The target is aspartate 1-decarboxylase: MNIEVLKSKIHRVSVTGADLDYIGSITVDEALLDAANMIEGEKVAIVNVNNGERFETYIIKGKRNSGEITLNGPAARRVQRGDIIIIISYATMDFEAAKTFKPWIVFPDEKTNRIA

The starting minibinder is: GEEEEEAELEAMKEEMRAYFREEVSPSYQEQMFHLVDLAEDVDDLRLLRSLFERHRDEYIAIYDGR

Nothing here has been measured at the bench: the structures and the effects on binding are all computed predictions.

What happens when the binder has tyrosine in place of Leu51, arginine in place of Glu58 and phenylalanine in place of Ile62? All three sit in its third helix. Leu51 touches the target's Pro108, Asp109 and Ile115, Glu58 its Phe107, and Ile62 its Ile105 and Phe107.

The variant is predicted to bind far more tightly and becomes the current lead. Tyr51 hydrogen-bonds to the backbone of target Phe107, Arg58 lies against that residue, and Phe62 meets target Leu6, Pro103 and Ile105. The binder also shifts, so that its Gln31, His55 and Tyr59 gain hydrogen bonds to the target's backbone. These bonds and the aromatic packing probably help, though no single mutation can take the credit.

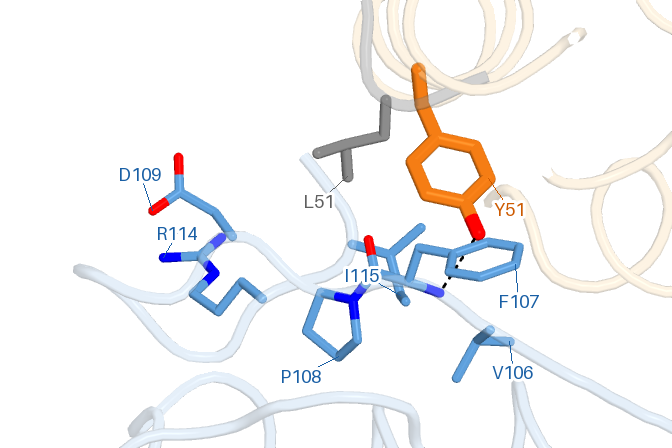
Tyrosine (orange) in place of binder Leu51 (gray), with target residues including Phe107, Pro108 and Ile115 in blue. Each close-up shows one of several predicted models, with close polar atoms joined by dashes; only those that persist from model to model count as bonds in the text.

What about tryptophan in place of Leu38, lysine in place of Leu47 and glutamine in place of Arg54? In the binder's second helix, Leu38 rests on target Asp34 and Ala35. In the third, Leu47 touches target Ala116, while Arg54 grazes target Ile115 and Ala116.

This version is predicted to bind much more weakly, with no reliable placement on the target. Crowding at position 38 or a charge at nonpolar position 47 could be responsible.

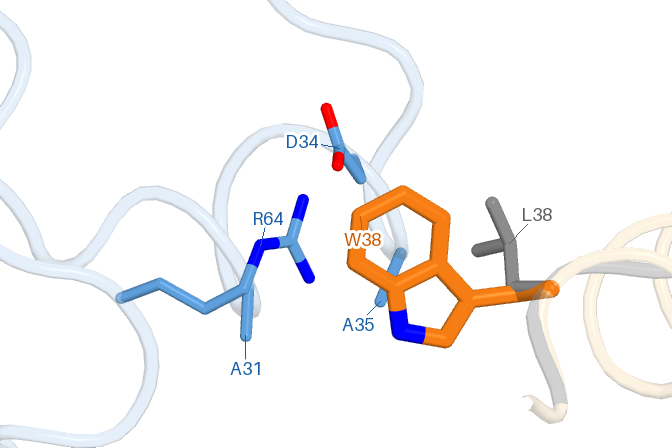
Tryptophan in place of binder Leu38, overlaid on the lead's pose beside target Asp34 and Ala35.

How does the binder fare with asparagine in place of His55? This third-helix histidine lies against target Phe107 and hydrogen-bonds to its backbone.

Tighter binding is predicted, and the mutation joins the current lead. Asn55 still touches Phe107 but lacks the hydrogen bond, and binder Arg58 now sits near target Arg12, another positive charge. Neither change looks helpful, so the contacts leave the gain unexplained.

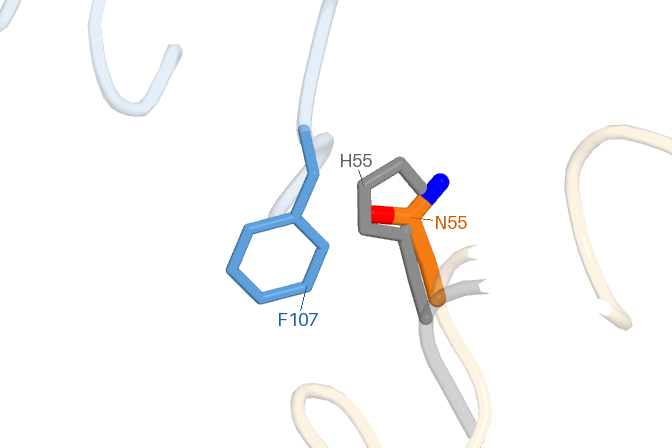
Asparagine in place of binder His55, beside target Phe107.

What does asparagine in place of Gln31 do? From the binder's second helix, the glutamine touches target Trp104 and hydrogen-bonds to the backbone of target Lys102 and Pro103.

The design is predicted to bind more weakly, so Gln31 stays. Asn31 keeps the Pro103 bond and the Trp104 contact but loses the bond to Lys102. Its side chain is one carbon shorter, which probably leaves the amide short of that partner.

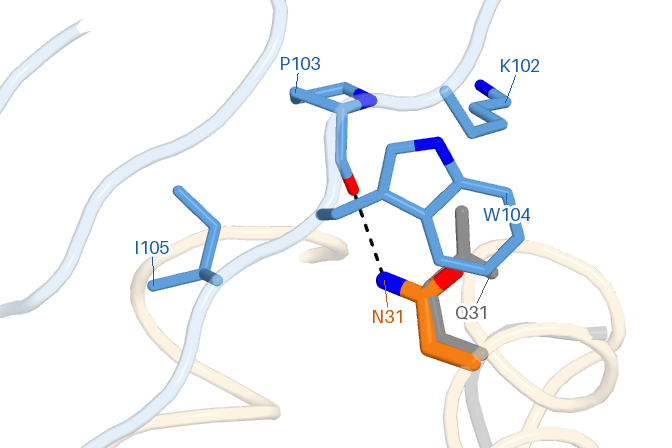
Asparagine in place of binder Gln31, with target Lys102, Pro103 and Trp104.

And alanine in place of Glu22? This glutamate, in the binder's first helix, has no lasting contact with the target.

Predicted binding is about the same, and the lead keeps Glu22. The alanine makes no lasting contact either, which is presumably why the swap matters so little.

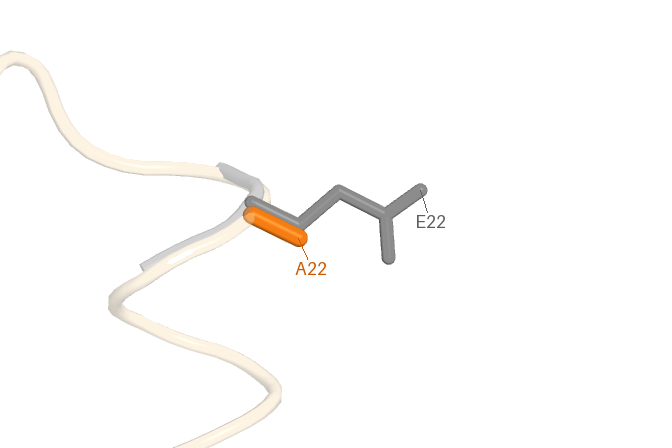
Alanine in place of binder Glu22.

What comes of isoleucine in place of Tyr51, glutamate in place of Asn55 and glutamine in place of Arg58? All three binder residues touch target Phe107. Tyr51 also bonds to its backbone and contacts target Ile115, while Arg58 lies near target Arg12.

Together they give a design predicted to bind far more weakly, whose position on the target is uncertain. Isoleucine cannot supply tyrosine's hydrogen bond, and glutamate may sit poorly against an aromatic ring, but this round cannot separate the effects.

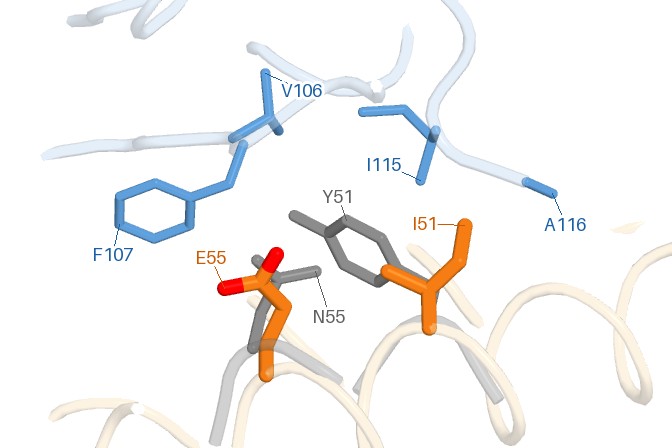
Isoleucine in place of binder Tyr51 and glutamate in place of Asn55, overlaid on the lead's pose near target Phe107 and Ile115.

What if the binder has alanine in place of Leu47? The leucine rests against target Ala116.

Much weaker binding is predicted, and no dependable arrangement of the complex emerges. The leucine's longer nonpolar side chain may secure this end of the interface, although so modest a contact hardly explains the size of the loss.

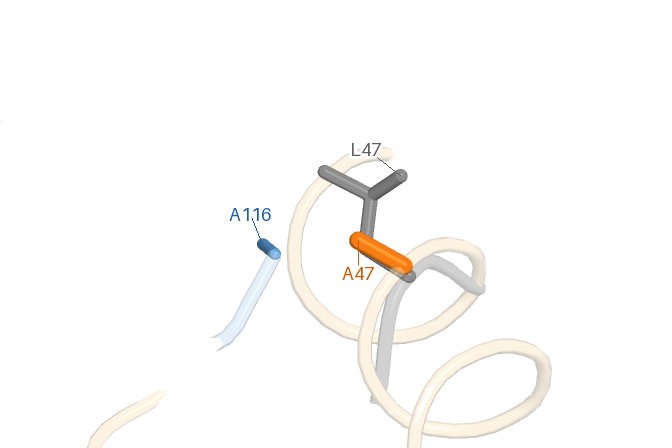
Alanine in place of binder Leu47, near target Ala116.

How do arginine in place of His34, tryptophan in place of Tyr51 and phenylalanine in place of Arg58 affect the binder? His34, in its second helix, hydrogen-bonds to the backbone of target Asp34 and touches target Ala35 and Trp104. Tyr51 and Arg58 both lean on target Phe107, with Tyr51 bonding to its backbone.

The combination is predicted to bind much more weakly and cannot be placed with confidence. The larger side chains at 34 and 51 may be unable to reproduce those backbone bonds, which depend on distance and angle.

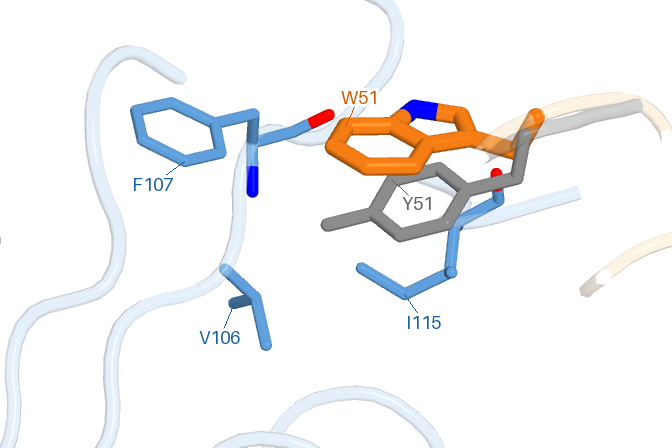
Tryptophan in place of binder Tyr51, overlaid on the lead's pose with target Val106, Phe107 and Ile115.

What is the effect of valine in place of Glu30? This glutamate in the binder's second helix lies against target Trp104.

The variant is predicted to bind more weakly and is set aside. Val30 has no persistent contact with the target. Short and branched near the backbone, valine probably cannot reach the tryptophan, and it also tends to suit helices less well.

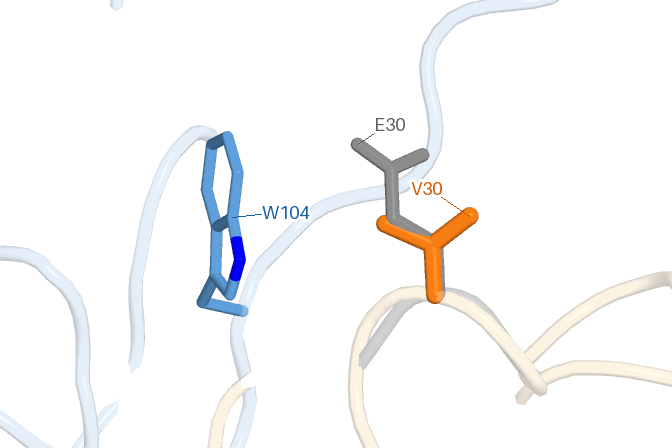
Valine in place of binder Glu30, near target Trp104.

What follows from alanine in place of His34, methionine in place of Arg58 and glycine in place of Tyr59? Binder His34 bonds to the backbone of target Asp34, and third-helix Tyr59 to that of target Ile105. Both Arg58 and Tyr59 touch target Phe107.

Predicted binding is far weaker, and the binder has no well-defined pose. Alanine and glycine cannot make those side-chain hydrogen bonds, and glycine may loosen the helix as well.

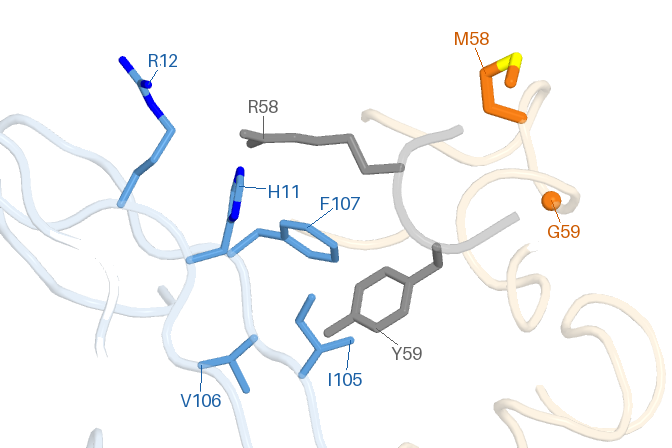
Methionine in place of binder Arg58 and glycine in place of Tyr59, overlaid on the lead's pose near target Arg12, Ile105 and Phe107.

How does methionine in place of Tyr51 compare? The binder's tyrosine touches target Phe107 and Ile115 and hydrogen-bonds to the Phe107 backbone.

With methionine, the design is predicted to bind far more weakly. Met51 still touches both residues and adds target Ala116, but the hydrogen bond is gone. Elsewhere, binder Gln31 loses its bond to target Pro103 while settling against Lys102, and binder Glu40 gains a salt bridge to target Arg64. The likely lesson is that flexible nonpolar packing cannot replace tyrosine's ring and hydroxyl.

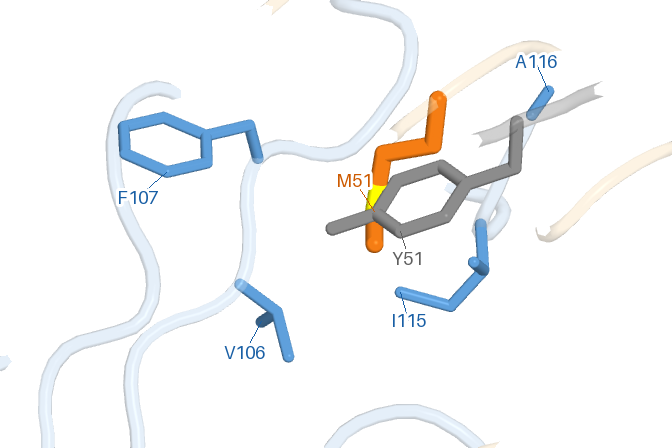
Methionine in place of binder Tyr51, with target Phe107, Ile115 and Ala116.

What about isoleucine in place of Gln31, arginine in place of His34 and valine in place of Arg54? Binder Gln31 bonds to the target's backbone at Lys102 and Pro103, and His34 at Asp34. Both touch target Trp104, while Arg54 only brushes target Ile115.

This round's design is predicted to bind much more weakly, with its placement unresolved. Losing the second helix's hydrogen bonds is a plausible cause, since isoleucine's side chain has no polar group and arginine's has a different reach from histidine's.

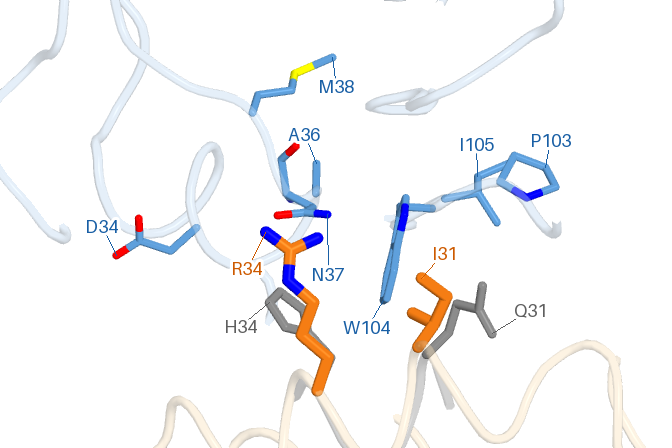
Isoleucine in place of binder Gln31 and arginine in place of His34, overlaid on the lead's pose near target Asp34, Pro103 and Trp104.

What happens with tryptophan in place of Tyr28? In the current lead, this binder loop residue makes no consistent contact with the target.

The result is predicted to bind more tightly and becomes the current lead. Trp28 only grazes target Lys102, but binder Gln31, His34 and Tyr59 gain packing against target Lys102, Asn37 and Ile105, respectively. Binder Arg58 is no longer close to target Arg12, while backbone bonds from Gln31 to target Pro103 and from binder Tyr63 to target Ile105 disappear. The benefit may be indirect, arising from a small resettling of the interface.

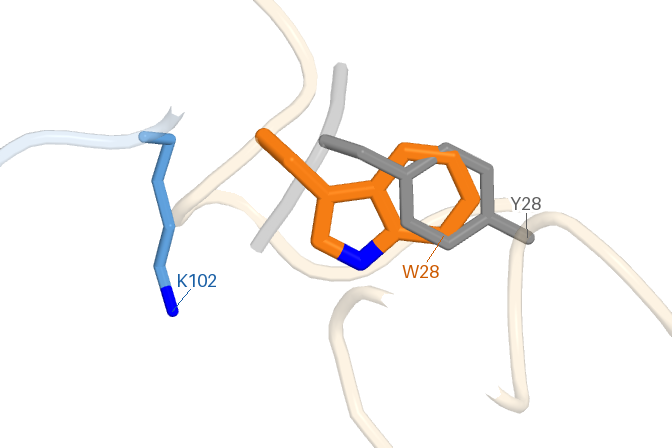
Tryptophan in place of binder Tyr28, near target Lys102.

How does the binder respond to asparagine in place of Leu38, phenylalanine in place of Tyr59 and leucine in place of Phe62? Leu38 touches target Asp34 and Ala35, Tyr59 bonds to the backbone of target Ile105, and Phe62 covers target Leu6, Pro103 and Ile105.

It is predicted to bind far more weakly, and no trustworthy pose is found. The mutations remove a nonpolar side chain, a hydroxyl and an aromatic ring, any of which could matter.

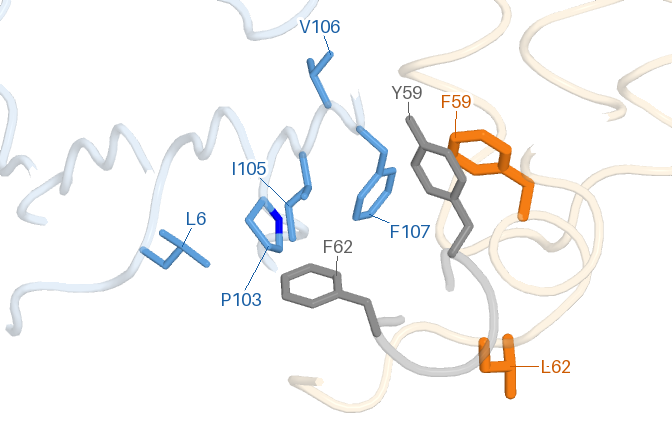
Phenylalanine in place of binder Tyr59 and leucine in place of Phe62, with target Leu6, Pro103, Ile105 and Phe107.

What do arginine in place of Leu38, phenylalanine in place of Tyr51 and threonine in place of Arg58 bring? Binder Leu38 sits on target Asp34 and Ala35, while Tyr51 and Arg58 meet target Phe107, the tyrosine bonding to its backbone.

The prediction is for much weaker binding, without a convincing fit. Phenylalanine keeps the ring but lacks the bonding hydroxyl, which may contribute, though the other mutations could matter as much.

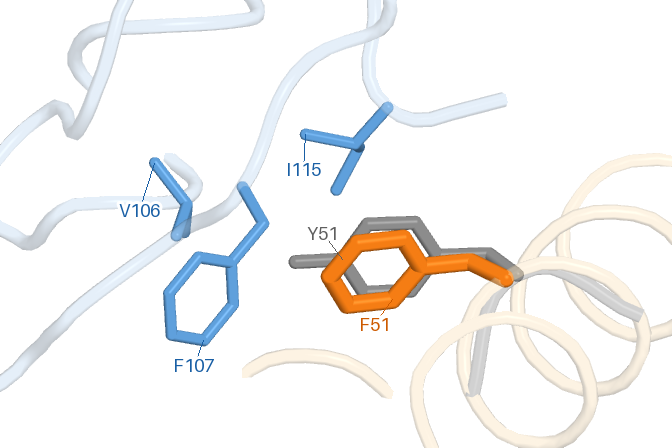
Phenylalanine in place of binder Tyr51, overlaid on the lead's pose beside target Phe107 and Ile115.

And asparagine in place of Tyr51, phenylalanine in place of Tyr59 and leucine in place of Tyr63? These tyrosines of the binder's third helix lie against target Phe107, Ile105 and Pro103, respectively, each bonding to its partner's backbone.

This variant is predicted to bind far more weakly, and where it would sit is unclear. Phenylalanine and leucine lack the hydroxyl and asparagine is much shorter, so the row of bonds is probably lost.

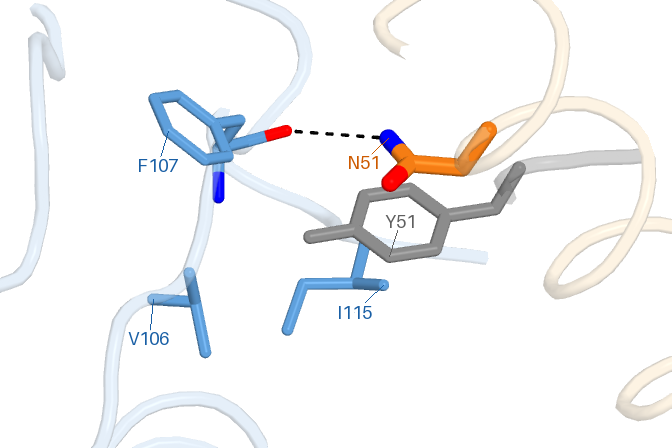
Asparagine in place of binder Tyr51, with target Val106, Phe107 and Ile115.

Which design comes out best? It carries Trp28, Tyr51, Asn55, Arg58 and Phe62, has a confidently modelled interface, and is predicted to bind far more tightly than the starting design.

Its sequence is: GEEEEEAELEAMKEEMRAYFREEVSPSWQEQMFHLVDLAEDVDDLRLLRSYFERNRDRYIAFYDGR

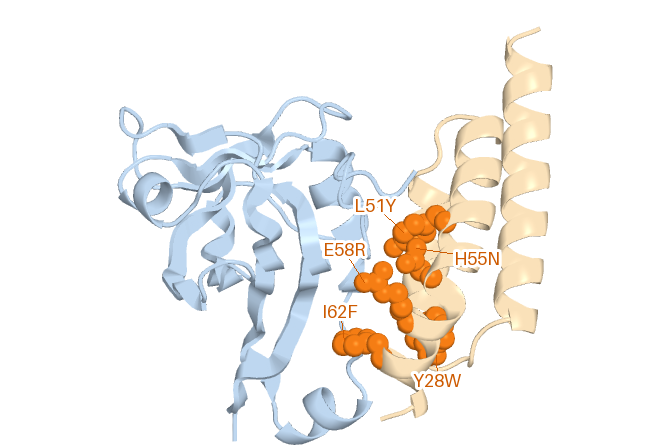
The final complex, with the target pale blue, the binder pale orange and the side chains that differ from the start as orange spheres.

So what does this target want from a binder? The predictions favor side chains that pack along the target from Lys102 to Phe107 while hydrogen-bonding to its backbone: tyrosines at binder positions 51, 59 and 63, and glutamine at 31. Around these, the favored binder has His34 bonding to the backbone of target Asp34, aromatic Phe62 on a nonpolar patch, Leu35 and Leu38 against target Ala35, and Arg58 beside target Phe107. Single mutations support Gln31 and Tyr51, as well as Trp28 in the loop, Glu30 near target Trp104, Leu47 against target Ala116 and Asn55 beside target Phe107. The case for the others rests on modelled contacts or combined mutations.

The predictions disfavor shortening binder Gln31 or Leu47, putting valine at 30, or trading Tyr51 for a side chain that only packs. They also warn against replacing several backbone-bonding residues at once.